Designing a minibinder against a survivin-like protein

The target is a survivin-like protein from Heteroscleromorpha, a group of sponges, and the sequence may be just one domain of it.

Target sequence: MANTYESCDRVKEKGALYLVEDRAQTFVGSNWPFESGPCTPLKMAEAGFYYCGSAQTPDWVRCAVCHQDMEGWEESDNPRDEHKRCQPGCDYLKLKDPYTITVGDILDLEKAAYEHYIRQEGDKLSADLDEMVGDMREQLVNAEKTRTS

Starting 65-residue binder: MPFSDKNLEDIDLIELLDALKEDIKNGMSEELAEFYKKIAEEYDRLREERGGPPGLFRRLIRLIV

In silico complex, binder last:
Amino acid sequence: MANTYESCDRVKEKGALYLVEDRAQTFVGSNWPFESGPCTPLKMAEAGFYYCGSAQTPDWVRCAVCHQDMEGWEESDNPRDEHKRCQPGCDYLKLKDPYTITVGDILDLEKAAYEHYIRQEGDKLSADLDEMVGDMREQLVNAEKTRTS
Amino acid sequence: MPFSDKNLEDIDLIELLDALKEDIKNGMSEELAEFYKKIAEEYDRLREERGGPPGLFRRLIRLIV
């Protein structure tokens, strides 16, 4: 089954979705299922989430800073409370007011997101190298089989 | 010059974005453009100092634009 979480590139397109307005915009025209109660697109954006879903996974969201994926939402859920429960150490949640963001706040958030990005790229490189070494070992084993027994 | 009496880190991001958008809309003088360039350069310096991604002033522009 394809991993739909890996295909969301909204952060790459906008650089970083650090403003509530930009995250809220990702829900416009989407399959997000709730328009009333505490679990609305605006409340999701205020909690740090942007829309990653589709018709198949209509309530999949991701935090712009810690990259926590969340789905299985109910209309009565409080987005910030759920975010804090799943990722209590998220640097986005340390903001006092998502509508009053200083340049210093962005510097802190950008550092946190960059550390995550670097870890992901390092893991990806390591996996690629392991595969390459495995392929080379397999070729050597096969070559020995054809020359000697 | 806008924001010249403030530490860069204390500037409200939305205020900075609104000021930049208005200055672009009204036509930016060479002096004002140089001011925003200096802000972007200081932002990049602070980012590197804090251990963030190595960057060029255009990363701040990406956040604004």
């Amino acid at each position: 089954m394809a991993n739909t979480y890996e295909s969301c590139d909204r952060v790459k397109e906008k650089g970083a979705l650090y403003l509530v307005e930009d995250r809220a915009q990702t829900f416009v025209g989407s399959n997000w299922p709730f328009e009333s109660g505490p679990c609305t697109p605006l409340k999701m954006a205020e909690a740090g989430f942007y829309y990653c879903g589709s018709a198949q996974t209509p309530d999949w969201v991701r935090c712009a800073v810690c990259h926590q994926d969340m789905e299985g939402w109910e209309e009565s859920d409080n987005p910030r409370d759920e975010h804090k429960r799943c990722q209590p150490g998220c640097d986005y949640l340390k903001l006092k007011d998502p509508y009053t963001i200083t340049v210093g706040d962005i510097l802190d958030l950008e550092k946190a997101a960059y550390e995550h990005y670097i870890r992901q790229e390092g893991d990806k490189l390591s996996a690629d190298l392991d595969e390459m070494v495995g392929d080379m070992r397999e070729q050597l084993v096969n070559a020995e089989k054809t020359r000697t027994s | 010059m806008p924001f010249s009496d403030k530490n860069l880190e204390d500037i409200d991001l939305i205020e900075l974005l609104d000021a930049l958008k208005e200055d672009i809309k009204n036509g930016m003088s060479e002096e004002l453009a140089e001011f925003y360039k200096k802000i972007a350069e200081e932002y990049d310096r602070l980012r590197e100092e804090r251990g963030g991604p190595p960057g060029l002033f255009r990363r701040l522009i990406r956040l604004i634009v």

The site combines two parts of the target: a stretch from Glu13 to Asp22, and a loop and helix running from Ile101 to Tyr114. All structures and binding changes here are computed from predicted interfaces, and none is measured. The starting design, which the model cannot place reliably on the target, is the first running best. Edited residues always belong to the binder.

1. Should the binder carry Leu13 to Gln, Tyr43 to Arg and Arg50 to Asp, its predicted affinity falls. The edits make helix 2 more polar and move charges around on helix 3, but neither design has a dependable placement, and no single edit can be blamed.

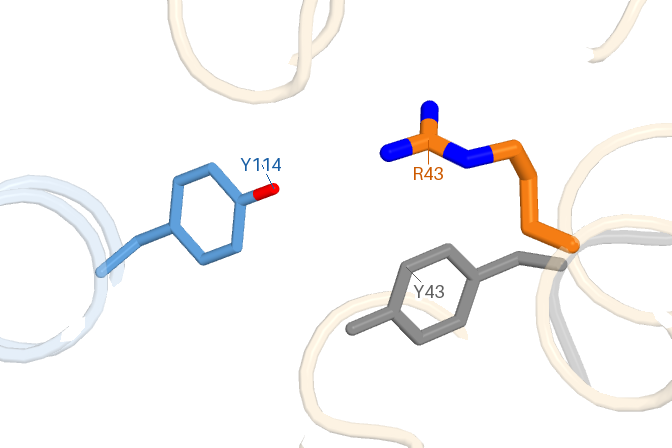
Tyr43 to Arg near target Tyr114, with the old binder overlaid on the new pose; close-ups show old side chains gray, new ones orange and target residues blue. In every panel, a dashed line is a polar contact in that particular model; the text follows the consensus of the predictions, so the two can differ.

2. With Tyr43 to Gln installed alone, the design is an inferior binder in the model. Helix 3 trades an aromatic ring for a smaller amide. Losing nonpolar surface may be the cost, though there are no trustworthy contacts to confirm it.

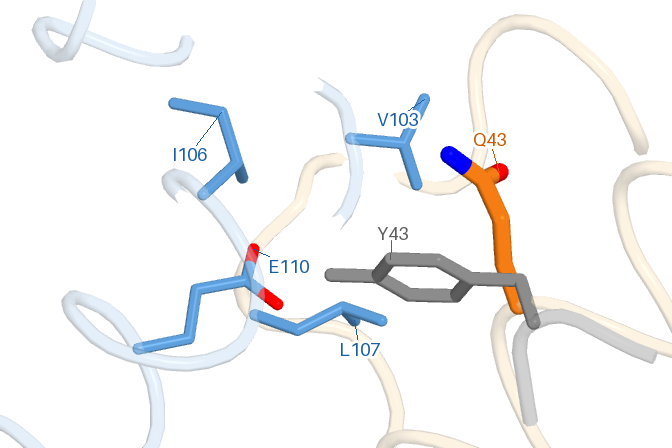
Tyr43 to Gln, with target Val103, Ile106, Leu107 and Glu110.

3. Carrying Pro54 to Ile, the binder is predicted to be weaker than the running best. Proline restricts the backbone, so replacing it could loosen the loop before helix 4. The binding mode remains unresolved.

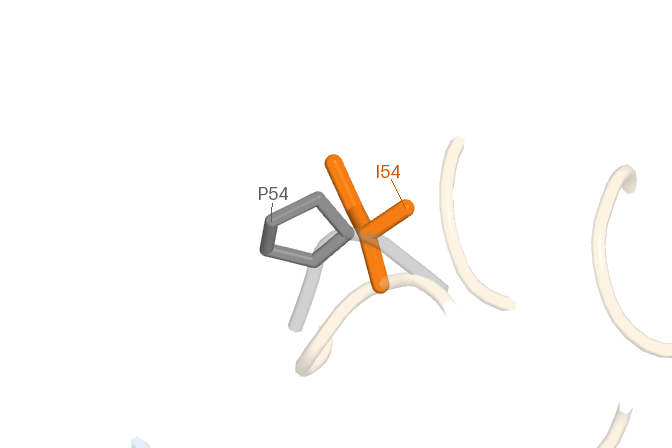
Pro54 to Ile, old binder overlaid on the new pose, with no target residue close enough to draw.

4. The model suggests that Glu9 to Val, Asp10 to Gly and Leu63 to Gln together leave affinity lower than before. Helix 1 loses two acids and helix 4 a hydrophobic side chain, and their effects cannot be separated.

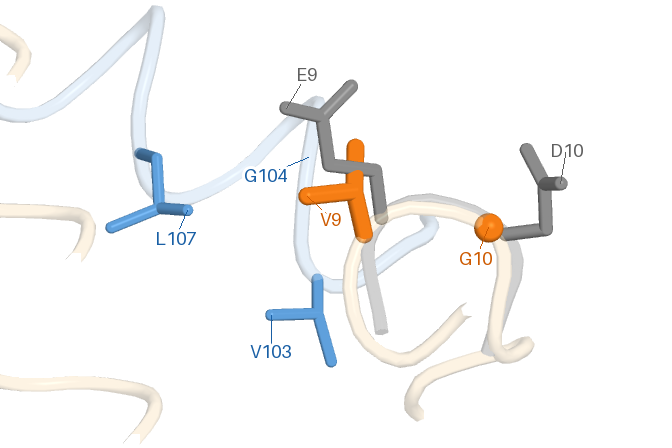
Glu9 to Val and Asp10 to Gly, with target Val103, Gly104 and Leu107.

5. Combining Leu16 to Arg, Arg50 to Leu and Gly52 to Asp decreases computed affinity. Charge changes in helix 2, helix 3 and the following loop all at once, and the placement is too uncertain to say which matters.

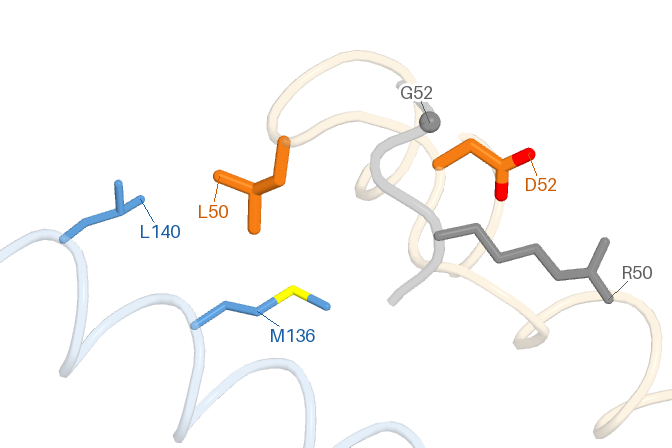
Arg50 to Leu and Gly52 to Asp near target Met136 and Leu140, old binder overlaid on the new pose.

6. Should the binder carry Arg47 to Val, its affinity is expected to fall. Valine's branched side chain suits helices poorly and might unsettle helix 3, but no reliable interface is available to check that.

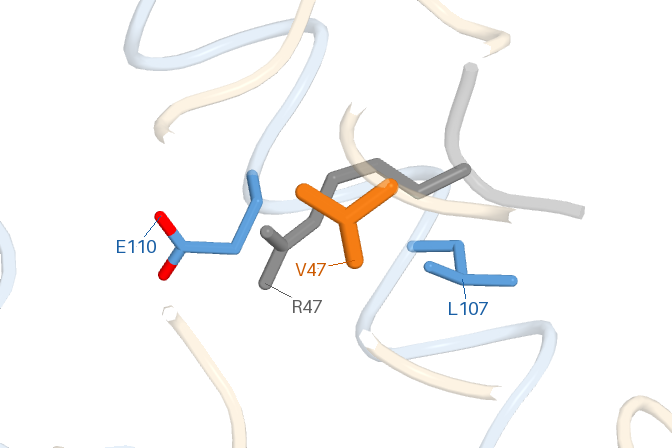
Arg47 to Val, with target Leu107 and Glu110.

7. With Leu63 to Val installed, the model sees a roughly equivalent binder. This helix 4 position shrinks but stays hydrophobic. The placement is still doubtful, and the edit is not kept.

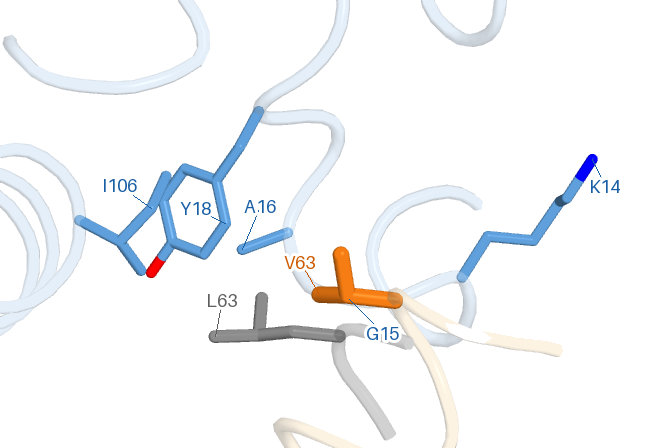
Leu63 to Val, with target Lys14, Ala16, Tyr18 and Ile106.

8. Carrying Asp10 to Ala, Gly52 to Ser and Leu63 to Tyr, the binder is probably weaker than the running best, by the model's estimate. It loses an acid, some loop flexibility and an aliphatic side chain without finding a settled position.

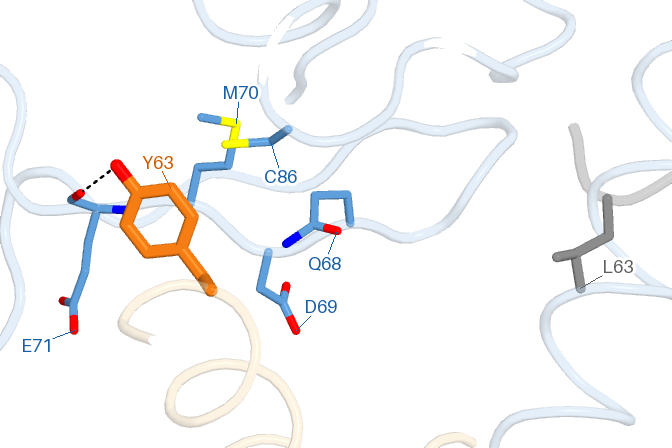
Leu63 to Tyr near target Gln68 to Glu71 and Cys86, old binder overlaid on the new pose.

9. The model suggests that Leu13 to Met, Tyr43 to Gln and Pro53 to Phe leave affinity lower. Gln43 is unfavorable alone and could account for this, so little can be said about the other two.

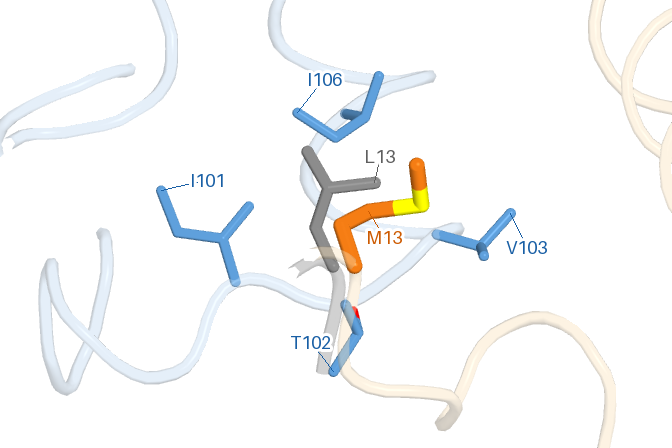
Leu13 to Met near target Ile101, Thr102, Val103 and Ile106, old binder overlaid on the new pose.

10. The Glu9 to Asp edit decreases predicted affinity. The charge is preserved, so aspartate's shorter reach or weaker helix preference may be responsible. No dependable contacts distinguish the two.

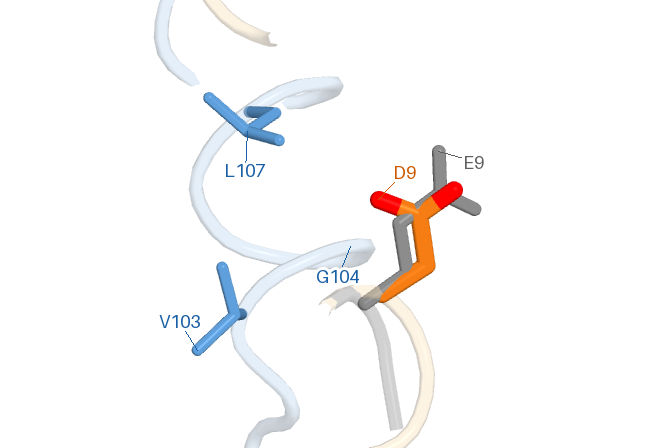
Glu9 to Asp, with target Val103, Gly104 and Leu107.

11. Should the binder carry Gly52 to Glu, its modelled affinity falls. A flexible loop residue becomes a charged one, and the binder still has no convincing placement. The starting design remains the running best.

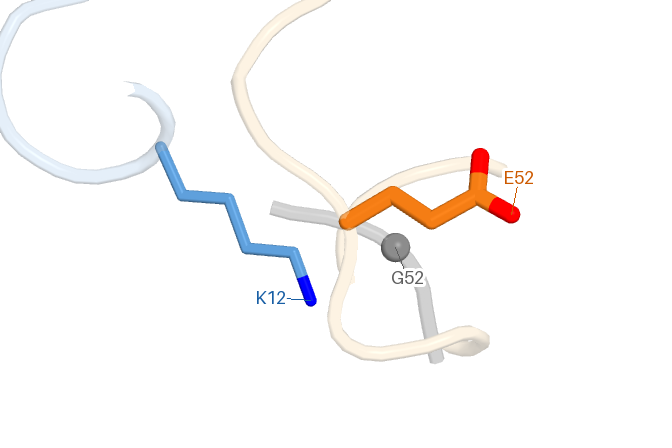
Gly52 to Glu near target Lys12, old binder overlaid on the new pose.

12. With Gly52 to Leu installed, the design is predicted to be a superior binder. The model now places it with confidence, and Leu52 rests against Glu110, Lys111 and Tyr114 on the target helix. The tyrosine ring and the carbon stems of the charged residues offer a nonpolar surface that glycine cannot cover. That would also fit the poorer results with Glu here, and with Asp or Ser in combinations. This variant becomes the running best.

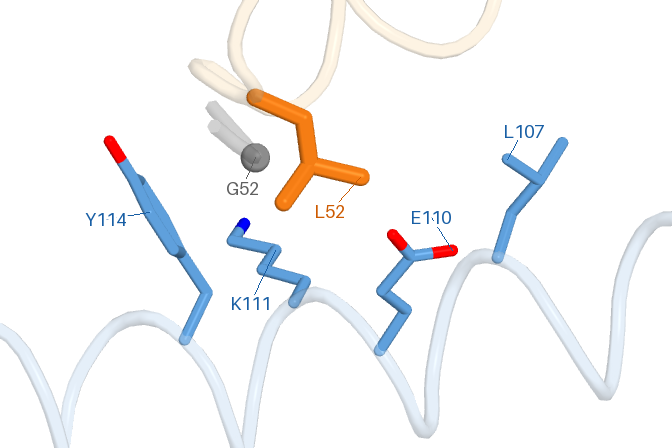
Gly52 to Leu, with target Leu107, Glu110, Lys111 and Tyr114.

13. Carrying Leu13 to Pro, the binder is predicted to be about as strong as the running best. Leu13, early in helix 2, touches target Ile106 and makes a backbone hydrogen bond with Ile101. Proline, which has no backbone NH, loses that bond but nestles against Thr102, Val103 and Ile106. The loss and gain seem to cancel, and Leu13 stays.

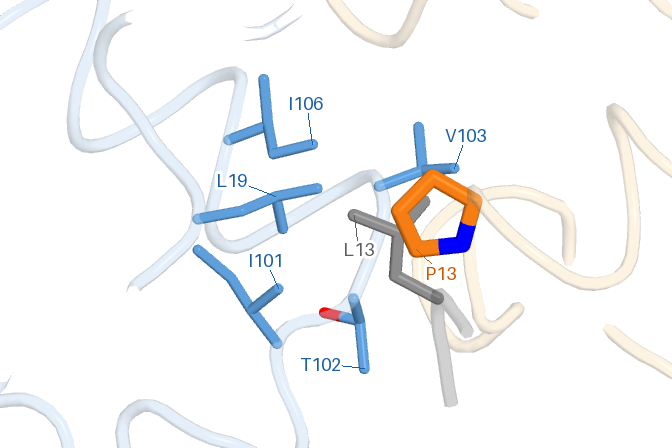
Leu13 to Pro, with target Ile101, Thr102, Val103 and Ile106.

14. The model suggests that Glu9 to Lys leaves affinity about where it was. Both residues hydrogen bond through their backbone to target Thr102 and Gly104, and only the close packing against Gly104 goes. Main-chain bonding plausibly explains why reversing the charge matters so little, although the earlier Asp result warns that not every side chain will do. Glu9 stays.

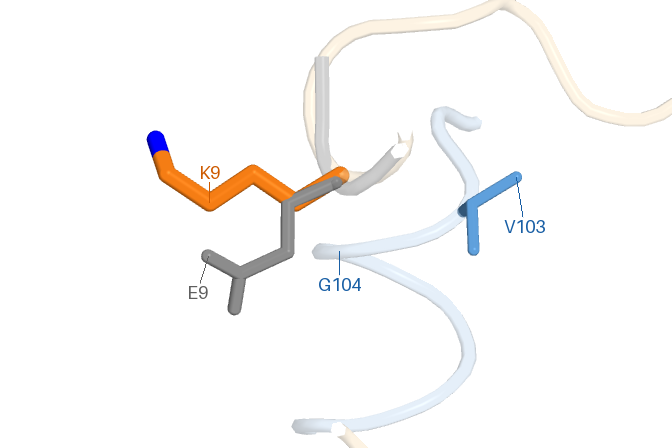
Glu9 to Lys, with target Val103 and Gly104.

15. Combining Leu13 to Pro, Ile14 to Leu and Arg47 to Ala greatly increases predicted affinity. Pro13 makes the same trade as before. Position 14 shifts from grazing target Tyr99 and Ile101 to grazing Leu19. Position 47 gives up a salt bridge with Glu110, and the alanine only brushes Leu107. Elsewhere, binder Ile11 now meets Val103, Arg59 meets Glu110 and Leu60 meets Ile106, which suggests that the whole binder seats more snugly. Pro13 alone is neutral, so the gain appears to need at least one other edit, but neither is isolated. All three are carried forward.

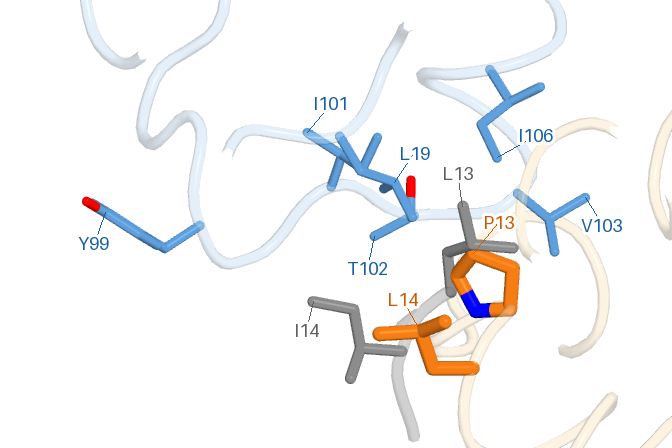
Leu13 to Pro and Ile14 to Leu, with target Leu19, Tyr99, Ile101, Thr102, Val103 and Ile106.

16. Should the binder carry Arg50 to Val, its predicted affinity falls steeply. Arg50, on helix 3, lies along target Leu107 and Lys111 and forms a salt bridge with Asp108. Valine has neither the reach nor the charge, and the model can no longer place the binder reliably. Arginine probably does both jobs, consistent with the earlier combinations containing Asp or Leu here, so it stays.

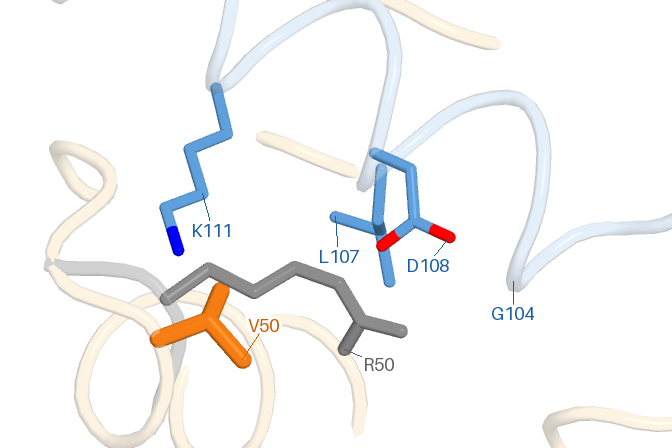
Arg50 to Val, overlaid on the earlier design's pose, with target Gly104, Leu107, Asp108 and Lys111.

17. With Ala47 to Lys installed, the design is a far inferior binder in the model. Alanine sits lightly beside target Leu107, and with lysine the binding mode becomes uncertain. A long, charged side chain may crowd the newly seated interface. Size cannot be the whole story, since Arg fits in the Leu52 variant and Val does worse than Arg in the starting design. Ala47 stays.

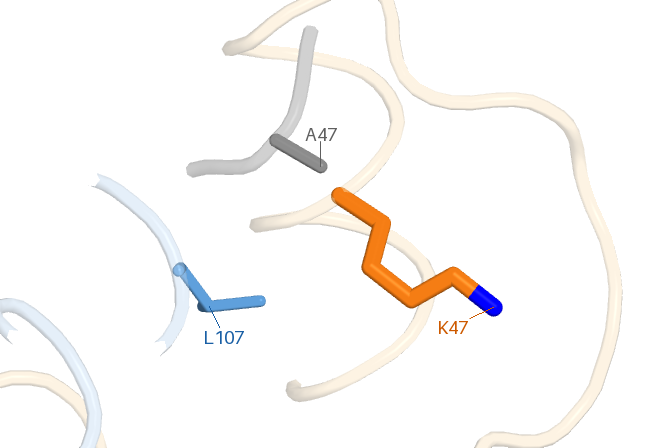
Ala47 to Lys, with target Leu107.

18. Carrying Leu63 to Arg, the binder is expected to be weaker than the running best. Leu63 sits against target Ala16 and Tyr18, whereas arginine forms a salt bridge with Asp22 instead. Binder Arg59, Leu60 and Ile64 also lose their packing against Glu110, Ile106 and Leu19, respectively. The ion pair apparently cannot repay that loosening of helix 4. A preference for aliphatic side chains would also fit the neutral Val result, and Leu63 stays.

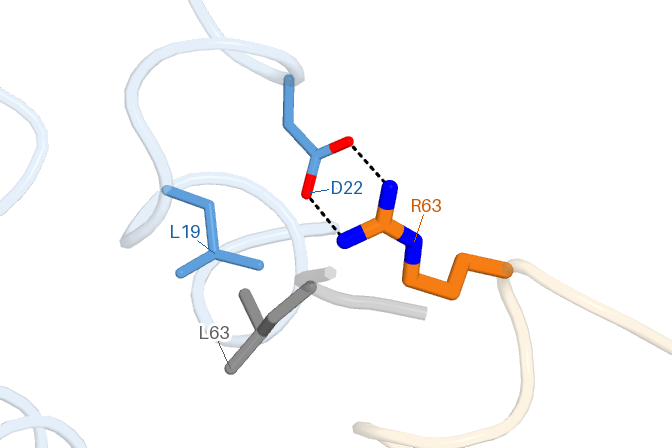
Leu63 to Arg, with target Leu19 and Asp22, old binder overlaid on the new pose.

19. The Arg62 to Asp edit sharply decreases computed affinity. Arg62 only skims target Glu13 and Lys14, yet with aspartate the model loses confidence in the placement. Such light contacts do not explain so large a drop. Repulsion from Glu13 or a less stable helix 4 is possible.

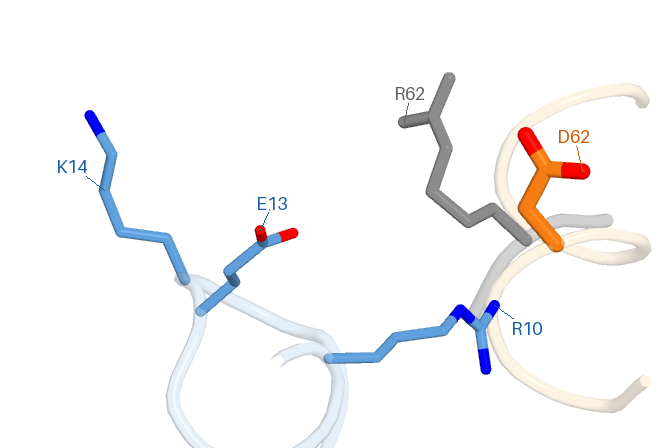
Arg62 to Asp, with target Arg10, Glu13 and Lys14.

The best design overall is variant 15, carrying Pro13, Leu14, Ala47 and Leu52. It has a confidently modelled interface and is predicted to bind far better than the start.

Final sequence: MPFSDKNLEDIDPLELLDALKEDIKNGMSEELAEFYKKIAEEYDRLAEERGLPPGLFRRLIRLIV

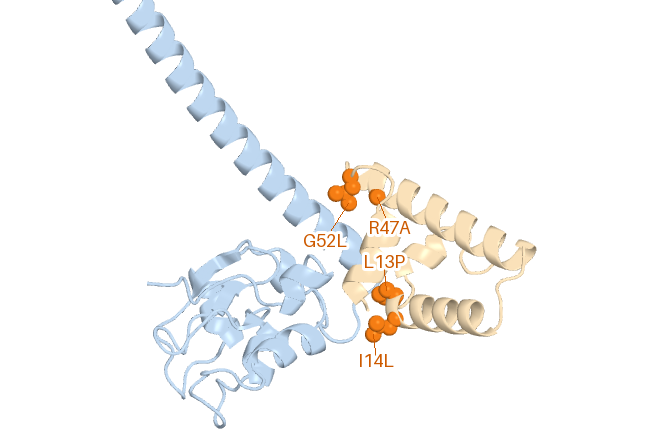
The final complex, target pale blue and binder pale orange, with side chains that differ from the start as orange spheres.

The predictions favor a binder that covers the target's Val103, Ile106 and Leu107 with nonpolar surface, supplied here by Leu8, Ile11, Pro13, Tyr43, Leu46 and Leu60. Binder positions 9 and 11 add backbone hydrogen bonds to the target's Thr102 to Gly104 stretch. Further along the target helix, a hydrophobic residue at binder position 52 covers Tyr114 alongside Pro53, while Arg50 and Arg59 pair with the target's Asp108 and Glu110. On helix 4, aliphatic Leu63 and Ile64 suit the target's Ala16, Tyr18 and Leu19.

In this arrangement the model also favors keeping Ala47 and Arg62, for less certain reasons. It disfavors an acid at binder position 52 or 62, Asp at 9, Gln at 43, Ile at 54, Val or Lys at 47, replacing Arg50 with a short, uncharged residue, and trading the hydrophobic contacts at 63 for a salt bridge.